Biochemist: The target is a DUF3168 domain-containing protein from Bacillales.

Target sequence: MIQTAMAELQKGIYERLSTDTALAKKVTGVFDYIGEDQLHPYVTVNEPISLPYNTKQSFGEELSIVINSWSTYAGKKESYDILNHCLSALSKKIEMTGFVIKKVDVDTIQVIDDADSRIKHGILRMKYVIQNN

Starting minibinder: GEYIDAAALATPEGATEQYIRLRRDLILGLISRERARRIARAMLRIVRAQPYDPRDKRALERALRRLIRQ

In silico complex, binder last:
Amino acid sequence: MIQTAMAELQKGIYERLSTDTALAKKVTGVFDYIGEDQLHPYVTVNEPISLPYNTKQSFGEELSIVINSWSTYAGKKESYDILNHCLSALSKKIEMTGFVIKKVDVDTIQVIDDADSRIKHGILRMKYVIQNN
Amino acid sequence: GEYIDAAALATPEGATEQYIRLRRDLILGLISRERARRIARAMLRIVRAQPYDPRDKRALERALRRLIRQ
Repeated sequence: MIQTAMAELQKGIYERLSTDTALAKKVTGVFDYIGEDQLHPYVTVNEPISLPYNTKQSFGEELSIVINSWSTYAGKKESYDILNHCLSALSKKIEMTGFVIKKVDVDTIQVIDDADSRIKHGILRMKYVIQNN
Repeated sequence: GEYIDAAALATPEGATEQYIRLRRDLILGLISRERARRIARAMLRIVRAQPYDPRDKRALERALRRLIRQ
């Protein structure tokens, strides 16, 4: 059976970040989109981007996913702190029914100023190589 | 624990901290959903009465309403 892991990966990341004790002390919430009047600081999880990564045995994917921090702290320290908590939370194994994670990489980490100058936008891009089980 | 602290709720920063604590404890199962909703409703009434900047007030109200709906 050929299945994409996109939904299961996003769900797994969302749940891990939402329930991590250290991150929960630092943010107002973890969300899958940005709305106006969102209470800062918070984290959002983007939809993954999938590229095929097949083997002879099964369908596989390289999934790229962005985790965002949104902070109004005057400076970038709070954004870096939140991203470090996200990294720590995501260092724990994510369980996914029907899929196996073969490799996890941190692709990029950066904090940029948003168009709204009060907002600092942290960007953590993760890469996962996942095979159907 | 204590979630309704009049001094903390007098500022949007203090209110945010109380909200973060309430949300955390609900997620960890340290309080029931029913109790969390009652506390969130009480916070919402107090927040509505504060002379916060409108953007801060809207953000806090939205967060509290979301918690009540869950």

Structural biologist: Every structure here is computed, and every binding outcome is inferred from those structures rather than measured.

Biochemist: What does G1S do at the binder's N terminus?

Structural biologist: Predicted binding is essentially unchanged. Serine adds a small polar side chain to a loop, but the model cannot place the binder reliably on the target with either residue. The starting design remains the running best.

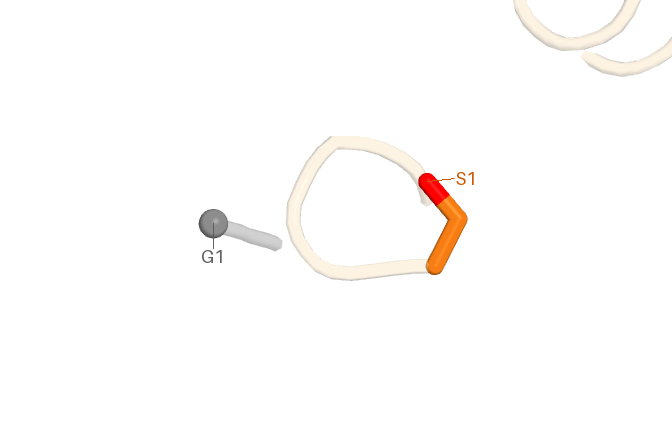
G1S, with the old binder laid onto the new pose, the old side chain gray and the new one orange; target residues, blue in close-ups, are too distant to appear here. Dashes in these pictures mark polar contacts in a single prediction; the text goes by what most predictions agree on, which may be fewer bonds.

Biochemist: And Y19A, in the binder's helix 2?

Structural biologist: That variant ranks lower. It removes a large aromatic side chain, but neither design has a dependable position on the target, so contacts cannot explain the drop.

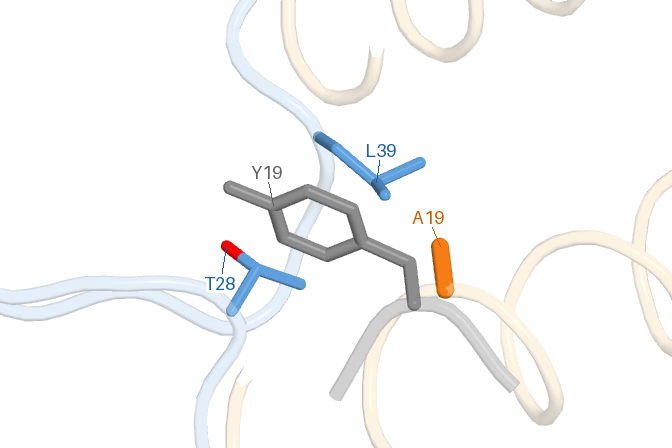
Y19A, with target T28 and L39.

Biochemist: What about R24H, on the same helix?

Structural biologist: Predicted binding is improved. The previously unplaced binder now adopts a defined pose, with H24 resting against A24 and K25 in a target helix. Histidine is shorter than arginine and mostly neutral, so it may sit more comfortably beside that positive lysine. R24H is carried forward in the running best.

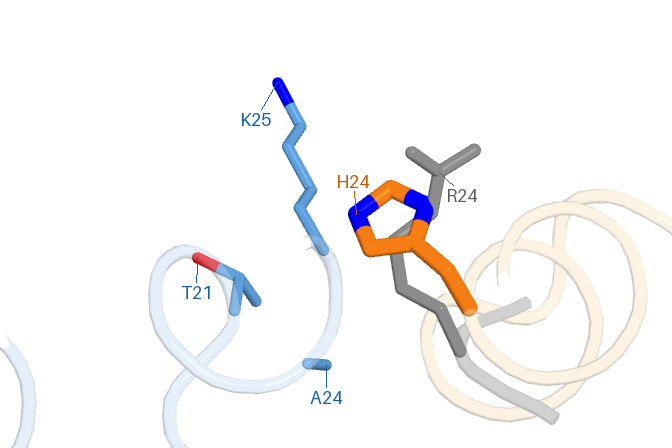
R24H, with target T21, A24 and K25.

Biochemist: How does A63F fare in the binder's helix 4?

Structural biologist: It ranks far lower. Binder A63 lies against L39 in a target loop, and with phenylalanine the pose becomes uncertain. Both side chains are hydrophobic, so the likely problem is too little room for the ring.

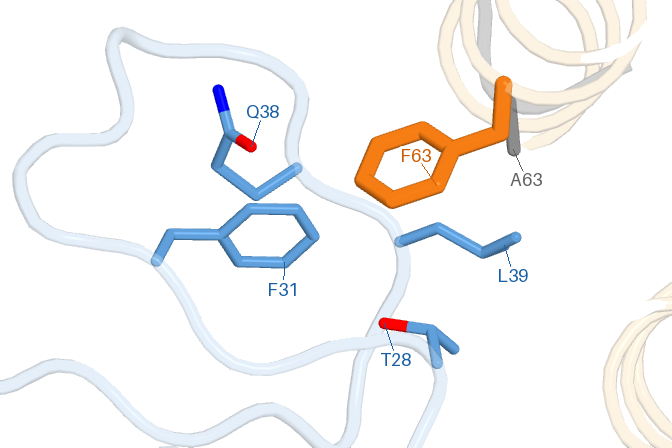
A63F, with target T28, F31, Q38 and L39.

Biochemist: Staying on helix 4, what happens with R58Q?

Structural biologist: The modelled interaction gets weaker. Binder R58 contacts target D37 and forms a salt bridge with it, whereas the glutamine variant has no reliable placement. Glutamine is polar but neutral, which points to the lost charge pairing as a cause.

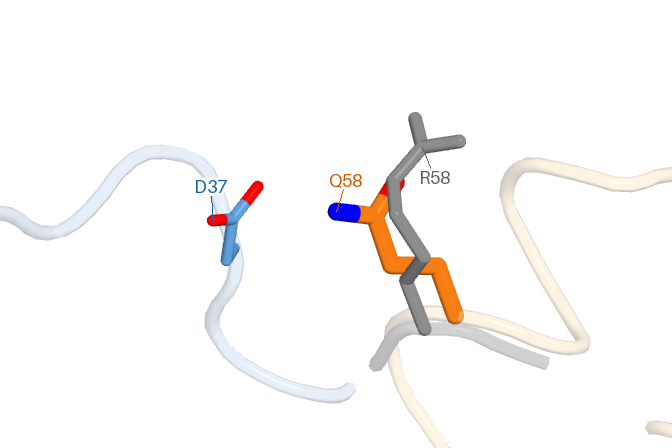
R58Q, with target D37.

Biochemist: And R58N?

Structural biologist: It is also predicted to bind more weakly, and its pose is again unresolved. Asparagine offers the same neutral amide on a shorter side chain. Apparently neither amide can stand in for arginine opposite the carboxylate of target D37.

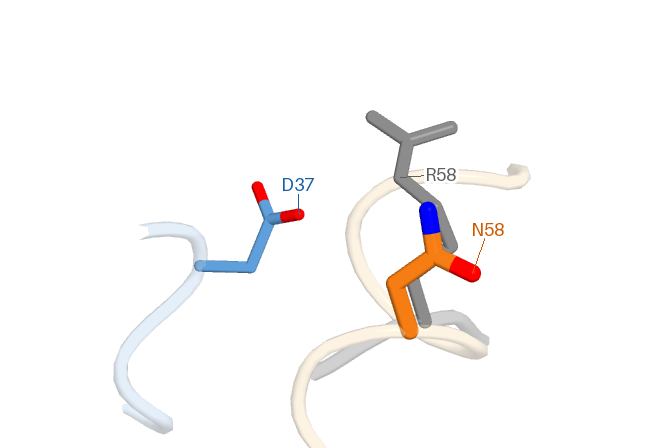
R58N, with target D37.

Biochemist: Back on helix 2, what does I20N do?

Structural biologist: Predicted binding is sharply reduced. Binder I20 nestles against target K25, V27 and T28, and with asparagine the model no longer settles on an arrangement. Isoleucine probably covers the nonpolar parts of those residues, where an amide would shed water without finding good hydrogen-bond partners.

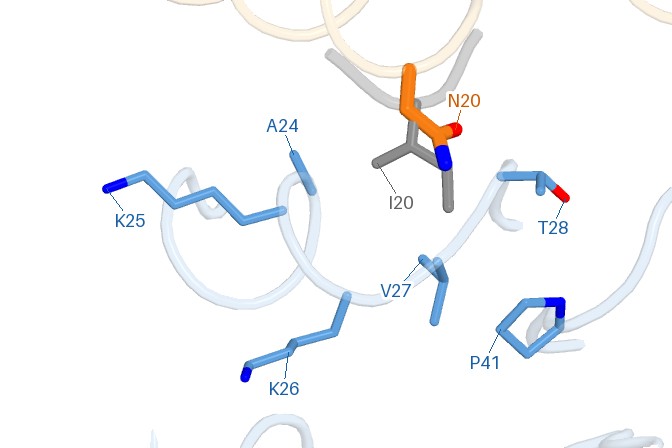
I20N, with target residues including K25, V27 and T28.

Biochemist: How about T16M, a turn earlier?

Structural biologist: That variant is much less likely to bind, by the model. Binder T16 touches target L39, while methionine leaves the binder without a convincing pose. Methionine can suit a leucine neighbour chemically, but it may be too long for this spot.

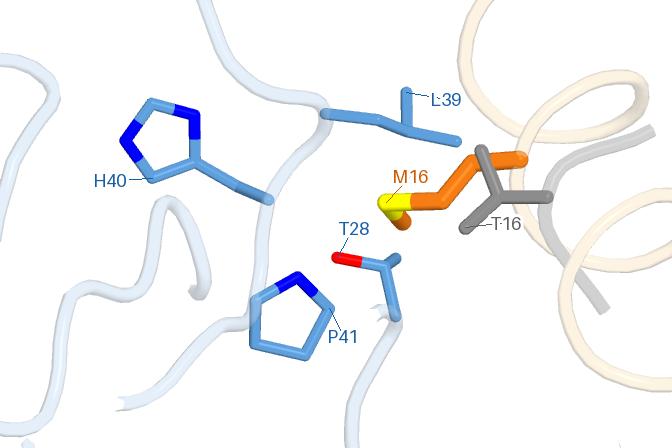
T16M, with target T28, L39, H40 and P41.

Biochemist: And T16I?

Structural biologist: It ranks lower than the running best, though the drop is smaller than with methionine. Isoleucine branches near the backbone as threonine does, and it keeps the contact with target L39. Contacts alone therefore don't explain the loss; threonine's smaller size or its hydroxyl may matter.

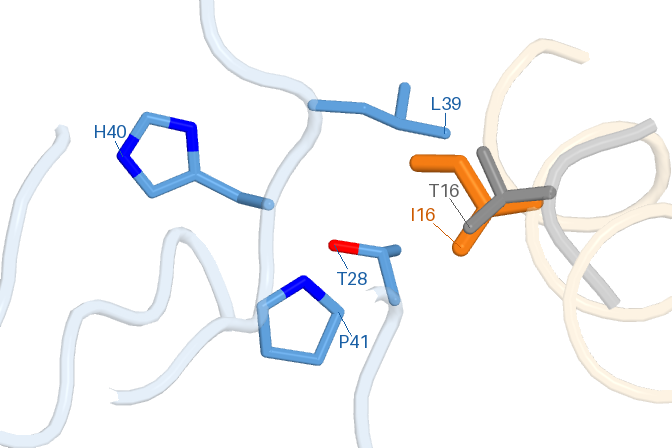
T16I, with target T28, L39, H40 and P41.

Biochemist: What comes of R55K, in helix 4?

Structural biologist: Predicted binding is reduced. Binder R55 makes a salt bridge with target D116, although it also lies near the positive target R118. Lysine loses that bridge and only grazes target D37. Since the charge is preserved, arginine's reach or its broad guanidinium group probably makes the difference.

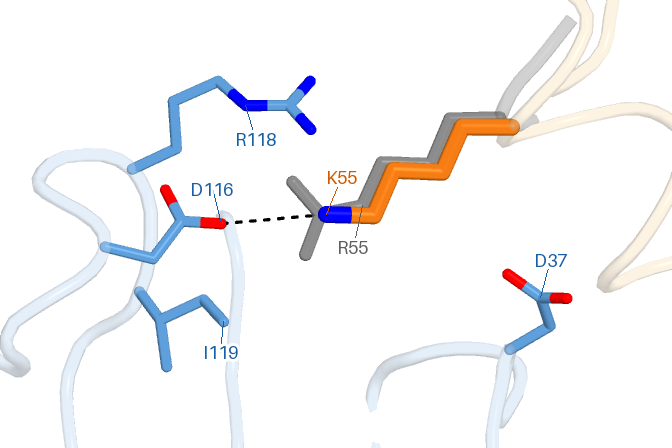
R55K, with target D37, D116, R118 and I119.

Biochemist: What about A63E?

Structural biologist: The modelled interaction gets weaker. Alanine's contact with target L39 gives way to an uncertain pose. Glutamate would bring both bulk and charge to a nonpolar neighbour, and together with the phenylalanine result, this suggests a preference for a small side chain.

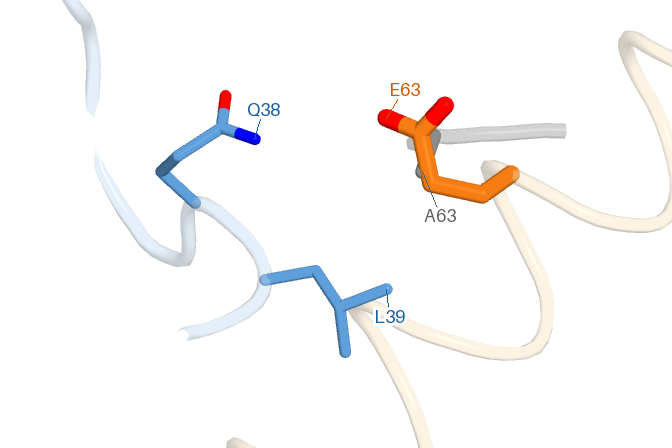
A63E, with target Q38 and L39.

Biochemist: How does Y19F turn out on helix 2?

Structural biologist: It is predicted to bind more tightly. Phenylalanine sits against target T28 and L39 just as tyrosine does, and binder R23 gains a hydrogen bond to the backbone of target V27. Dropping the hydroxyl may let the helix settle better while preserving the ring's contacts. Y19F joins R24H in the running best.

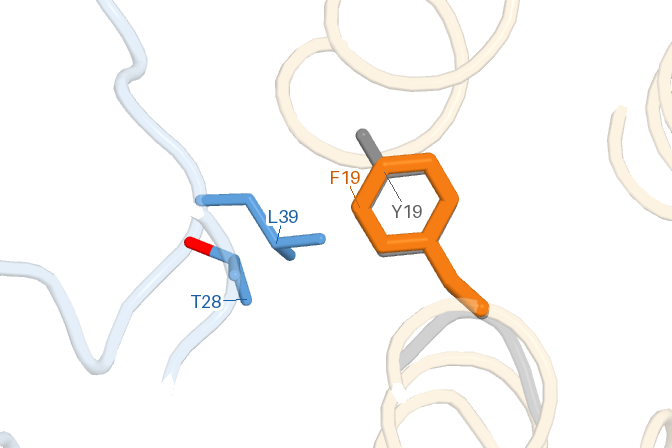
Y19F, with target T28 and L39.

Biochemist: Then what does F19R do?

Structural biologist: That variant ranks far lower. The ring that meets target T28 and L39 is replaced by a flexible, charged side chain, and the binder can no longer be placed with confidence. Taken with the alanine and tyrosine results, this suggests that the site prefers a nonpolar aromatic ring.

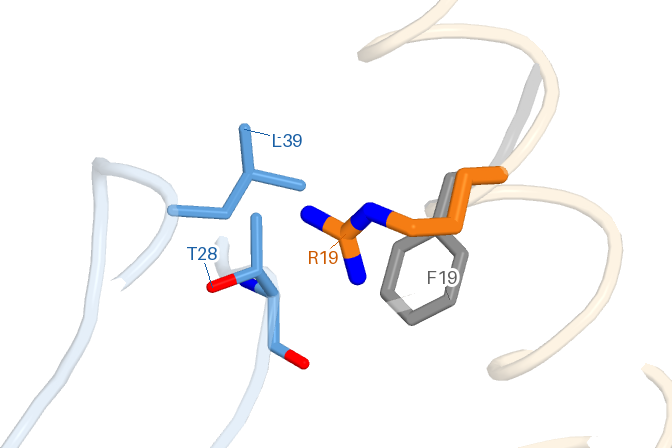
F19R, with the variant laid onto the earlier design's pose and target T28 and L39 drawn.

Biochemist: And A59Q, in helix 4?

Structural biologist: Predicted binding stays about the same. Glutamine keeps alanine's contacts with target D37 and L39 and adds target Q38, while binder R62 comes against target E36 and D37. The extra contacts bring no clear benefit, perhaps because ordering a flexible polar side chain has its own cost. The running best keeps A59.

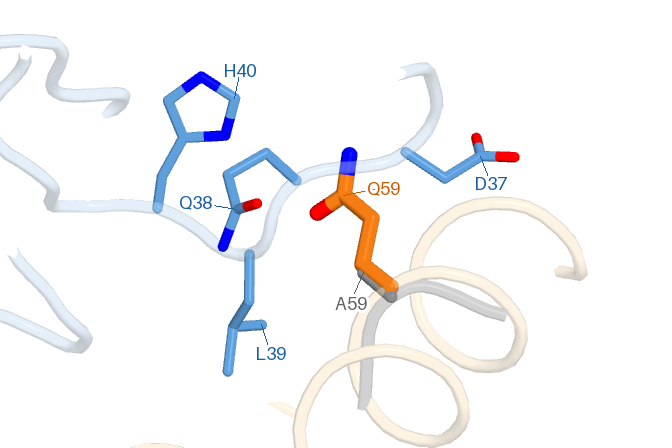
A59Q, with target D37, Q38, L39 and H40.

Biochemist: Next door, what is the effect of R58Y?

Structural biologist: The variant is less likely to bind, by the model. Tyrosine still reaches target D37 but cannot form arginine's salt bridge. Every neutral replacement tried here ranks lower, so the positive charge seems to matter beyond simple contact.

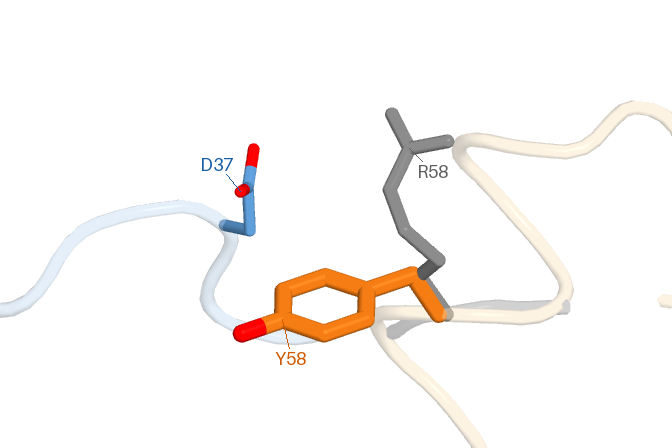
R58Y, with target D37.

Biochemist: What happens with L28A, in helix 2?

Structural biologist: The modelled interaction gets much stronger. Binder L28 presses against target T21, whereas alanine only brushes it, and binder H24 now contacts that threonine. The leucine may hold the two helices apart, so that trimming it allows a better fit nearby. L28A is carried forward in the running best.

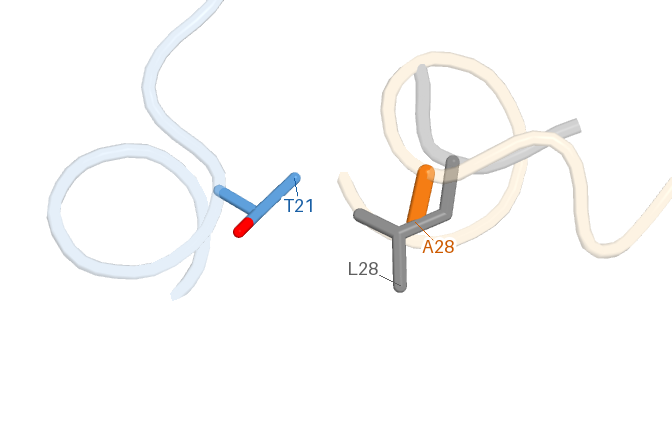
L28A, with target T21.

Biochemist: And Q18S, on the same helix?

Structural biologist: It ranks about level with the running best and is not kept. Neither glutamine nor serine makes a consistent contact with the target, which probably explains the indifference.

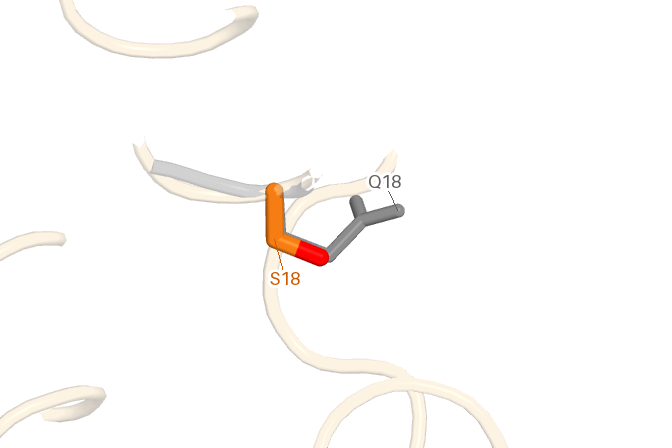
Q18S, with no target residue near enough to be drawn.

Biochemist: Which design is best overall?

Structural biologist: The one carrying Y19F+R24H+L28A. It ranks far higher than the start, and its interface is predicted with confidence.

Its sequence: GEYIDAAALATPEGATEQFIRLRHDLIAGLISRERARRIARAMLRIVRAQPYDPRDKRALERALRRLIRQ

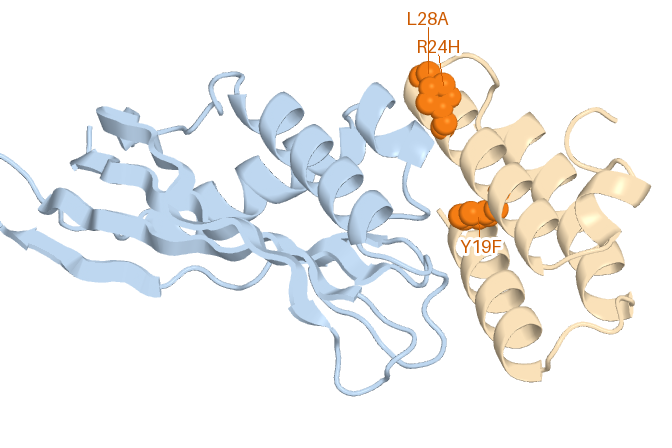
The whole final complex, with the target pale blue, the binder pale orange and the side chains changed by Y19F+R24H+L28A as orange spheres.

Biochemist: So what does this target want from a binder?

Structural biologist: The predictions favor two binder helices sharing a close fit around target L39, which meets binder T16 and F19 from helix 2 and A59, L60 and A63 from helix 4. Among the residues tried, they prefer a nonpolar ring at 19, threonine at 16 and alanine at 63, while 59 tolerates glutamine.

Further along helix 2, they favor hydrophobic I20 against target K25, V27 and T28, histidine at 24 against target T21, A24 and K25, and a small residue at 28. On helix 4, they favor arginine at 58 to pair with target D37. Arginine also outranks lysine at 55, although the final model shows it near target R118 without the earlier bridge to target D116.

Binder R23 hydrogen-bonds to the target backbone at V27 and T28, and binder R62 does so at E36, while binder I27 and R66 meet target T19 and F31, respectively. Like binder L60, these positions are never varied, so their preferences are unknown.

The predictions argue against bulk at binder positions 16, 28 and 63, a polar amide at 20, loss of the ring at 19, arginine at 24 and a neutral residue at 58. They favor side chains that fit over ones that merely touch more of the target.